# Minibinder substitutions against a Bacteroidales sensor of ECF-type sigma factor

Target sequence: MKKVSLIILMVGFGFSLFAQSGKLSEDKRKEFEAQKVAFFTQEMDLTPEEATKFWPLYNEMQQKIRVENDKIRDLTCRKDKKEVPEVTEQQALKNLEIMLSAEQAVRDIKKEYIEKLTKALSAKKVWMMIEAEQKFHHQLWKKMGKYPAPAQK

Starting binder: GHEFSEDDIEEYMIIMEYFQDDPDEMIELFEKLLEAVKGDKELLKLVKEMMEENRKYFPGVWDEFQEMFEEYLNQ

The predicted pose of the binder on its target:
Amino acid sequence: MKKVSLIILMVGFGFSLFAQSGKLSEDKRKEFEAQKVAFFTQEMDLTPEEATKFWPLYNEMQQKIRVENDKIRDLTCRKDKKEVPEVTEQQALKNLEIMLSAEQAVRDIKKEYIEKLTKALSAKKVWMMIEAEQKFHHQLWKKMGKYPAPAQK
Amino acid sequence: GHEFSEDDIEEYMIIMEYFQDDPDEMIELFEKLLEAVKGDKELLKLVKEMMEENRKYFPGVWDEFQEMFEEYLNQ
Repeated sequence: MKKVSLIILMVGFGFSLFAQSGKLSEDKRKEFEAQKVAFFTQEMDLTPEEATKFWPLYNEMQQKIRVENDKIRDLTCRKDKKEVPEVTEQQALKNLEIMLSAEQAVRDIKKEYIEKLTKALSAKKVWMMIEAEQKFHHQLWKKMGKYPAPAQK
Repeated sequence: GHEFSEDDIEEYMIIMEYFQDDPDEMIELFEKLLEAVKGDKELLKLVKEMMEENRKYFPGVWDEFQEMFEEYLNQ
């Protein structure tokens, strides 16, 4: 029993560690998500019924915002900082239109989901969500160092 | 705590991923990580390896991260 268990664990563990550091990150991601869920649930005083309504809407809002922010980030991403290609006037006009359109879309998404969350829960709970986000961000910054977290936008 | 390890760097990466919709915050967090490890060449190598292995989580800031890393490596 002891000999067989030790051999199996050492071989399996060794292969897993050698393969990917990203796999170790997956356990940390699950832990982080659990921490976020627990923090918001406590700060918003969510009942089980309220949590069932809250999380799908919140996660959907966050994903939609991410899609729009990705468009903005793609406009400013460069492959090589040593050589920056010069944009044409037409490409610059297009980039400005994409940027402004994505920024407007983020505002529209926030408005839509704040309205949905208010109807599903209440305006008071949505305000508690705003405060919980700010507190969670501050907690993360405090964990990462002595510097204060940036102000919530 | 205050002693940096692979676990600490991994936690930094996950927290930076959480802020991926805020590129300025991701960049600031990466700067804090580099400041924390800048005197330790082994930790700097580990940060580089973990950045490269998790590149898909940082698409919009990758070139900025590379430039910052090279600046700290040359100090």

All structures and outcomes here come from computational prediction, and none from experiment.

## Round 1: E to L at position 17, Q to A at 20, E to S at 25

Once these substitutions are made, the binder is predicted to grip the target more loosely than the incumbent, the starting design. In its first helix, L17 trades a salt bridge with target R29 for packing against target F15. In the following loop, A20 loses contact with target R66 and a backbone hydrogen bond to target R73. Binder S25 settles against target W141. The lost polar contacts may explain the decline.

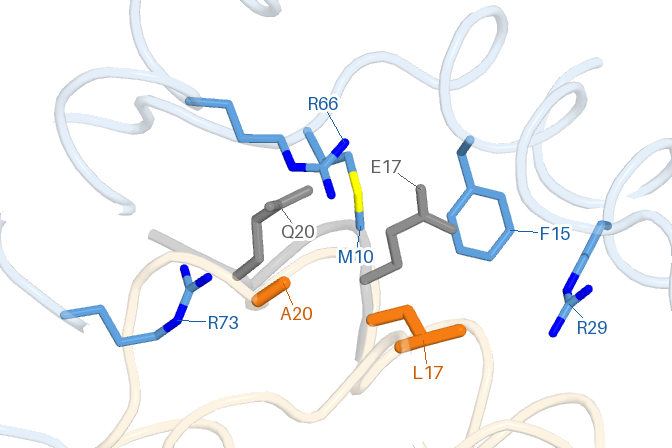
Substitutions at binder positions 17 and 20 with target F15, R29, R66 and R73, showing old side chains in gray, new in orange and target residues in blue. Each close-up shows one of several predicted models, with close polar atoms joined by dashes; a bond that most other predictions lack is treated as absent in the text.

## Round 2: E to S at position 25

With only this substitution in place, the binder matches the incumbent in predicted affinity. S25, in the second helix, rests against target W141, which glutamate only grazed, but binder D21 loses its salt bridge to target R66. Round 1's decline therefore probably involves position 17 or 20. The incumbent stays.

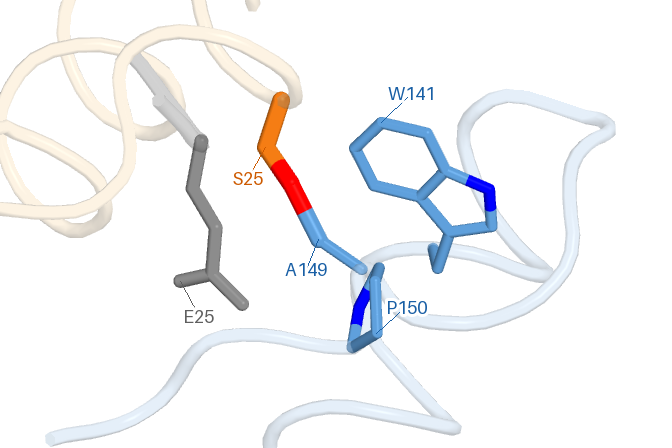
E to S at binder position 25, with target W141.

## Round 3: Y to W at position 18, E to S at 28, E to W at 53

This variant's predicted affinity is far lower than the incumbent's, and no reliable binding arrangement emerges. Binder Y18 had nestled against target F32, F136 and L140, binder E28 lay against target W141, and binder E53 hardly reached the target. Tryptophan may be too bulky at 18, but no substitution is tested separately.

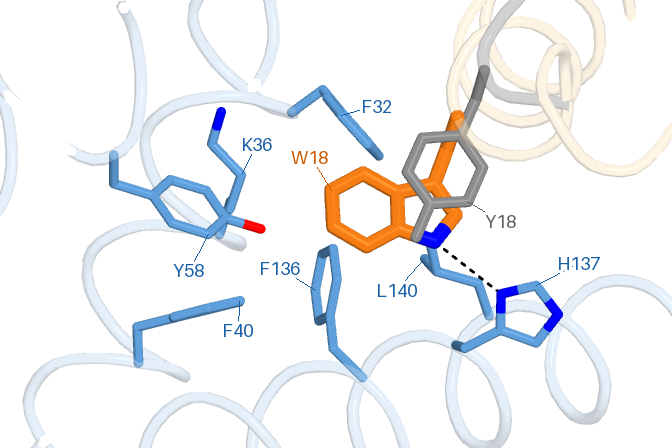
Y to W at binder position 18, with target F32, F136 and L140.

## Round 4: Y to F at position 12

Once F replaces Y, the binder is expected to grip about as tightly as the incumbent, which stays. Removing the hydroxyl costs a hydrogen bond to the backbone of target M144, but the ring still contacts M144 and now meets target Y147. The hydroxyl appears dispensable.

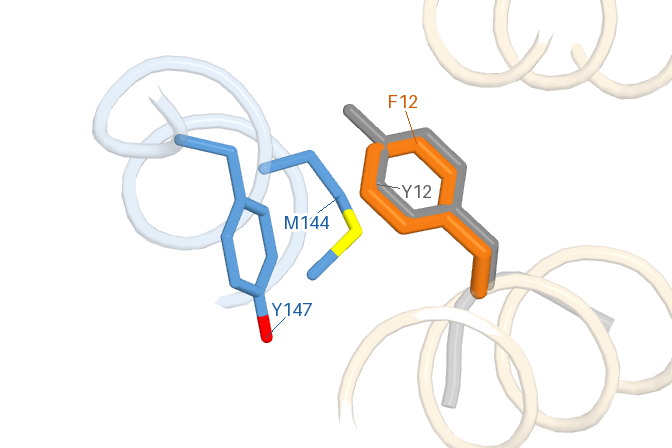
Y to F at binder position 12, with target M144 and Y147.

## Round 5: E to N at position 67

With N in place, the modelled binder matches the incumbent and is not kept. Neither side chain at this fourth-helix position holds a steady target contact, which probably explains the indifference.

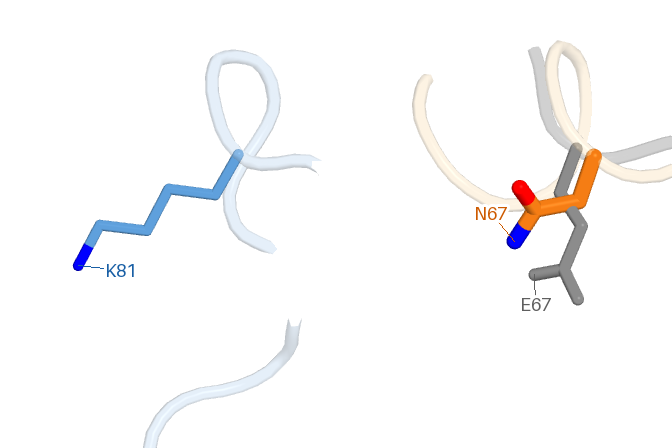
E to N at binder position 67, with target K81.

## Round 6: E to K at position 17, K to A at 32, E to D at 53

This variant's computed affinity is lower than the incumbent's, and its placement on the target is uncertain. Binder K32 and E53 had only marginal contacts, whereas E17 paired with target R29. Lysine would confront that arginine with a like charge, making it a plausible but unproven cause.

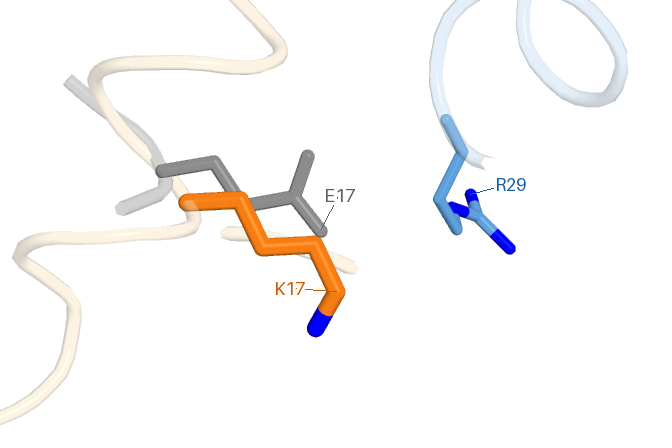
E to K at binder position 17, with target R29.

## Round 7: E to L at position 53

Once L replaces E, the binder is predicted to grip more loosely than the incumbent. The binder shifts, and this third-helix residue goes from brushing target S21 to brushing target F18. Such faint contacts do not explain the loss.

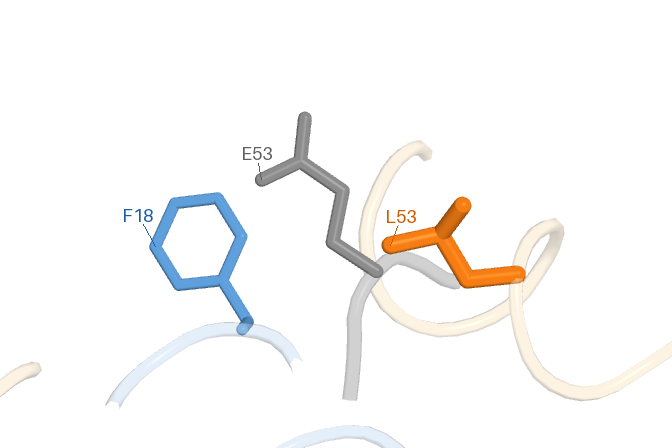
E to L at binder position 53, with target F18 and the old binder overlaid on the new pose.

## Round 8: E to V at position 10

With V in place, the binder outperforms the incumbent in predicted affinity and replaces it. Glutamate lay against target L24 and K28 and hydrogen-bonded to target S25. Valine gives up the hydrogen bonding and packs against all three. As the binder shifts, its I14 reaches target S25 and its I15 reaches target F32 and K143. A compact nonpolar side chain may let the first helix sit more snugly.

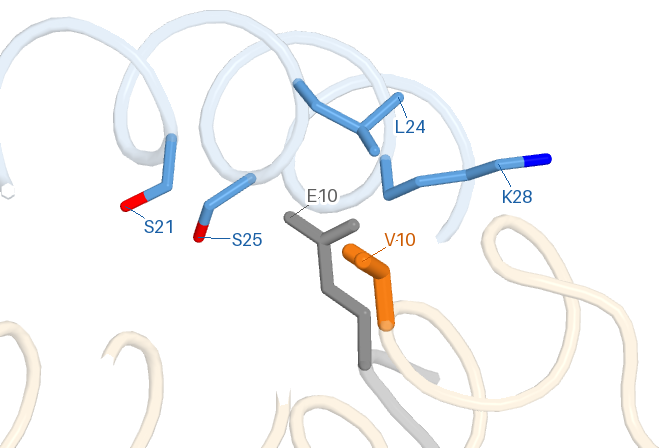
E to V at binder position 10, with target L24, S25 and K28.

## Round 9: P to E at position 59

This variant's predicted affinity is about the same as that of the V10 incumbent, which stays. The binder's loop residue exchanges packing against target D70 for a salt bridge with target K79, while binder F19 loses target M144. Gains and losses may cancel.

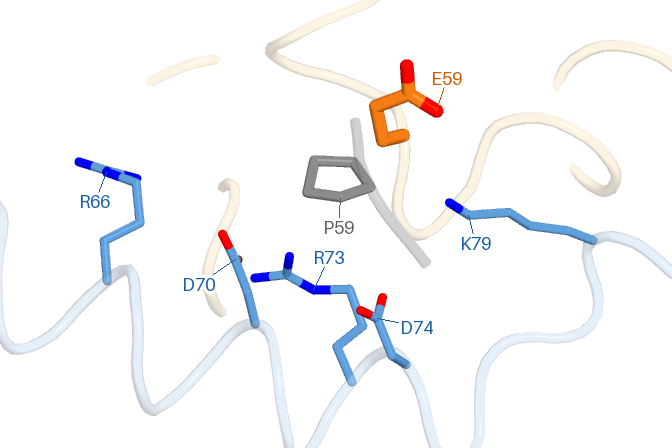
P to E at binder position 59, with target D70 and K79.

## Round 10: A to Q at position 36

Once Q replaces A, the binder is expected to grip more loosely than the incumbent. Alanine, in the second helix, only skimmed target P150, while glutamine hydrogen-bonds to the backbone of target P148. However, the binder moves, its F4 leaves P148, and its I14 and I15 lose their new contacts with target S25 and F32. That packing may be worth more than the bond.

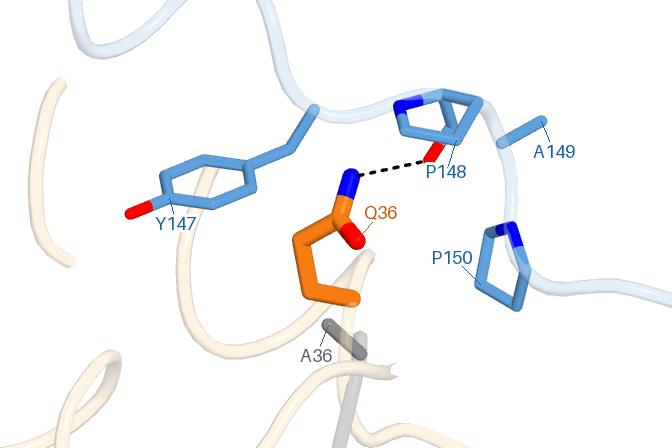
A to Q at binder position 36, with target P148 and P150.

## Round 11: E to D at position 3, K to Y at 56, D to E at 63

With these substitutions in place, the modelled binder underperforms the incumbent. Binder Y56 gains contact with target C77, but D3 and E63 lose their predecessors' light touches on target P148 and on target C77 and R78, respectively. Binder F19 and P59 also lose packing. No single cause stands out.

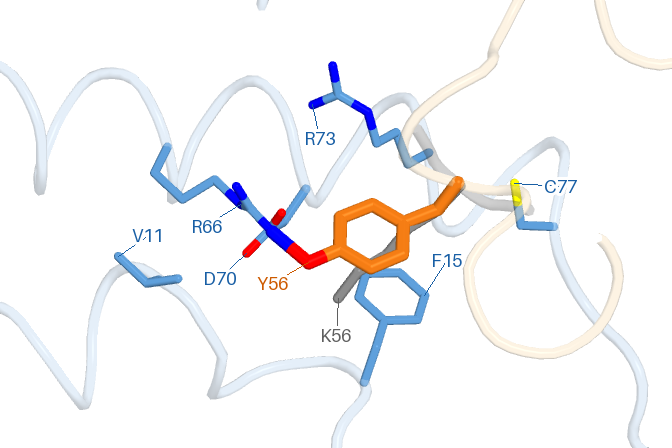
K to Y at binder position 56, with target C77 and the old binder overlaid on the new pose.

## Round 12: E to P at position 3, E to A at 17, E to D at 35

This variant's computed affinity is lower than the incumbent's. Binder positions 3 and 35 have faint contacts at most, before and after, while A17 cannot keep the salt bridge to target R29. Every replacement of E17 accompanies a decline, suggesting that its charge matters, though none is made alone.

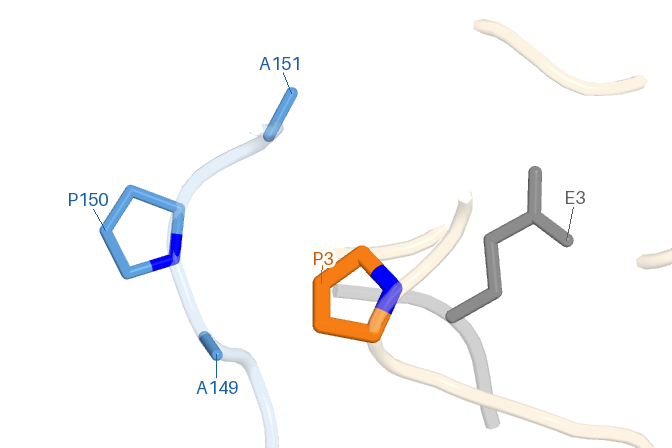
E to P at binder position 3, with target A149 and P150.

## Round 13: E to S at position 11

Once S replaces E, the binder is predicted to grip more loosely than the incumbent. Binder E11 formed a salt bridge with target K143 and both hydrogen-bonded to and lay against target Y147. Serine merely grazes target K28 and Y147, and seems too short and lacking in charge to do the same job.

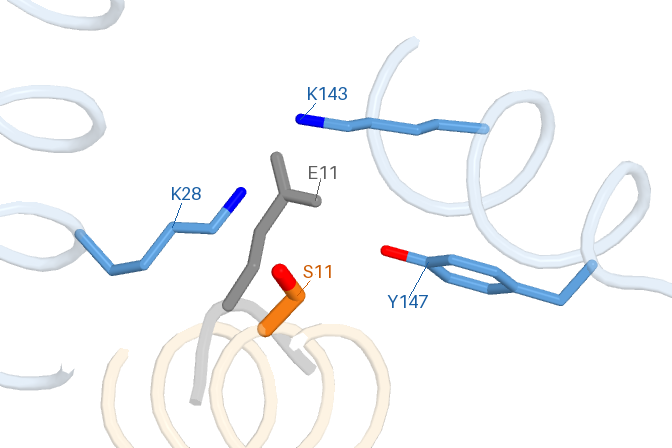
E to S at binder position 11, with target K28, K143 and Y147.

## Round 14: E to P at position 3, E to K at 6, P to E at 59

With these substitutions in place, the binder outperforms the incumbent in predicted affinity, and all three are carried forward. Binder P3 brushes target P148 as glutamate did, K6 newly grazes target L24, and E59 lies against target R73 where proline met D70. Binder Q20 loses its hydrogen bonds to target R66 and R73. These contacts do not explain the gain, and E59 alone made no difference, so credit stays with the combination.

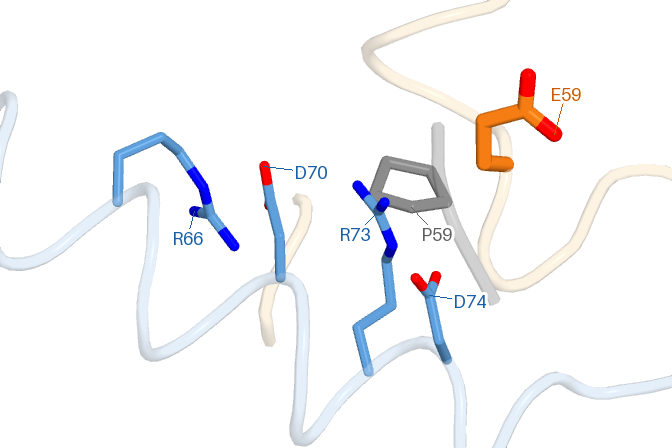
P to E at binder position 59, with target D70 and R73.

## Round 15: Q to R at position 20, A to Q at 36, Y to F at 57

This variant's predicted affinity is far lower than the new incumbent's. Binder R20 forms a salt bridge with target D70 but brings positive charge close to target R66 and R73, and binder D21 loses its salt bridge to R66. Binder F57 presses more closely on target R29, while Q36 holds no steady contact. Repulsion may contribute, although Q36 was already unfavorable alone.

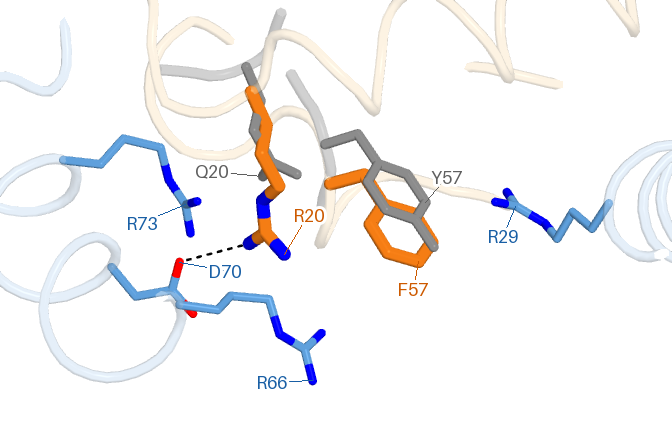
Q to R at binder position 20 and Y to F at 57, with target R29, R66, D70 and R73.

## Round 16: Y to K at position 12, F to Y at 19, Q to R at 20

Once these substitutions are made, the binder is expected to grip far more loosely than the incumbent. Binder K12 hydrogen-bonds to the backbone of target K143 and K146, but positions 8, 11 and 12 all lose target Y147. Binder Y19 adds hydrogen bonding to target H137 but loses target W141. Binder R20 again crowds target R66 and R73. Lost packing and repulsion may together outweigh the new bonds.

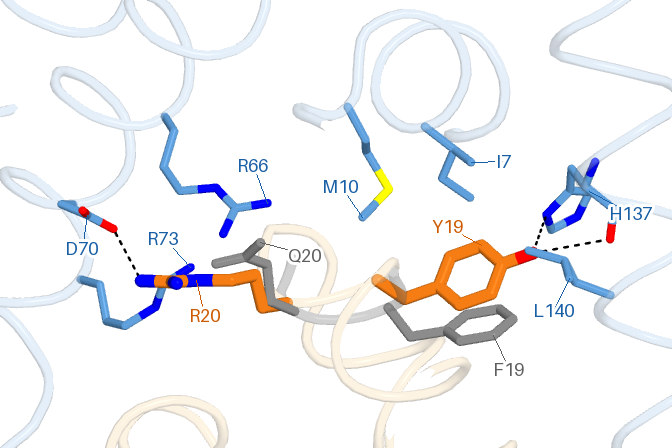
F to Y at binder position 19 and Q to R at 20, with target R66, R73, H137 and L140.

## The resulting design

The best design is round 14's, carrying P3, K6, V10 and E59. Its interface is modelled with confidence, and its predicted binding is far better than the starting binder's.

Final binder: GHPFSKDDIVEYMIIMEYFQDDPDEMIELFEKLLEAVKGDKELLKLVKEMMEENRKYFEGVWDEFQEMFEEYLNQ

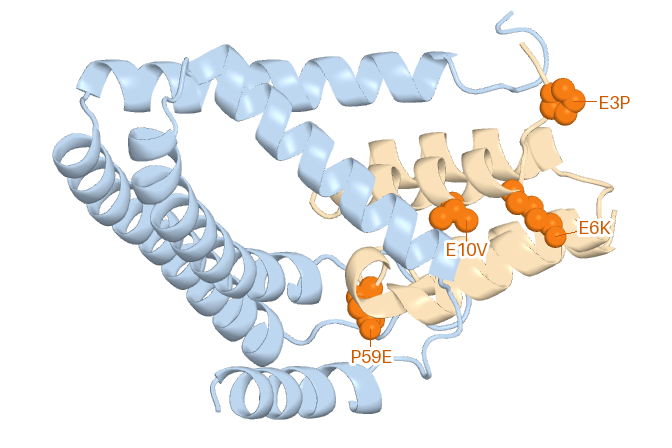
The final complex, with the target pale blue, the binder pale orange and side chains that differ from the start as orange spheres.

## What this target wants

The predictions favor a first helix with a nonpolar face. Compact binder V10 suits target L24, S25 and K28. Binder I14, I15, Y18 and F19 cover a patch including target F32, F136, L140 and W141, and an aromatic ring at 12, either Y or F, meets target M144 and Y147. In the second helix, L29 adds contact with target W141 and M144.

Around this core, the predictions favor acidic partners for the target's basic residues. Binder E11 with target K143 has the most direct support, followed by binder E17 with target R29. Binder D7 pairs with target K28, D21 with target R66, and D24 and E64 with target R78.

The predictions disfavor S at binder position 11, Q at 36 and L at 53. On evidence from combinations only, they also argue against positive charge at 17 or 20 and a larger ring at 18. An added hydrogen bond or salt bridge appears to be a poor trade when it disturbs existing packing.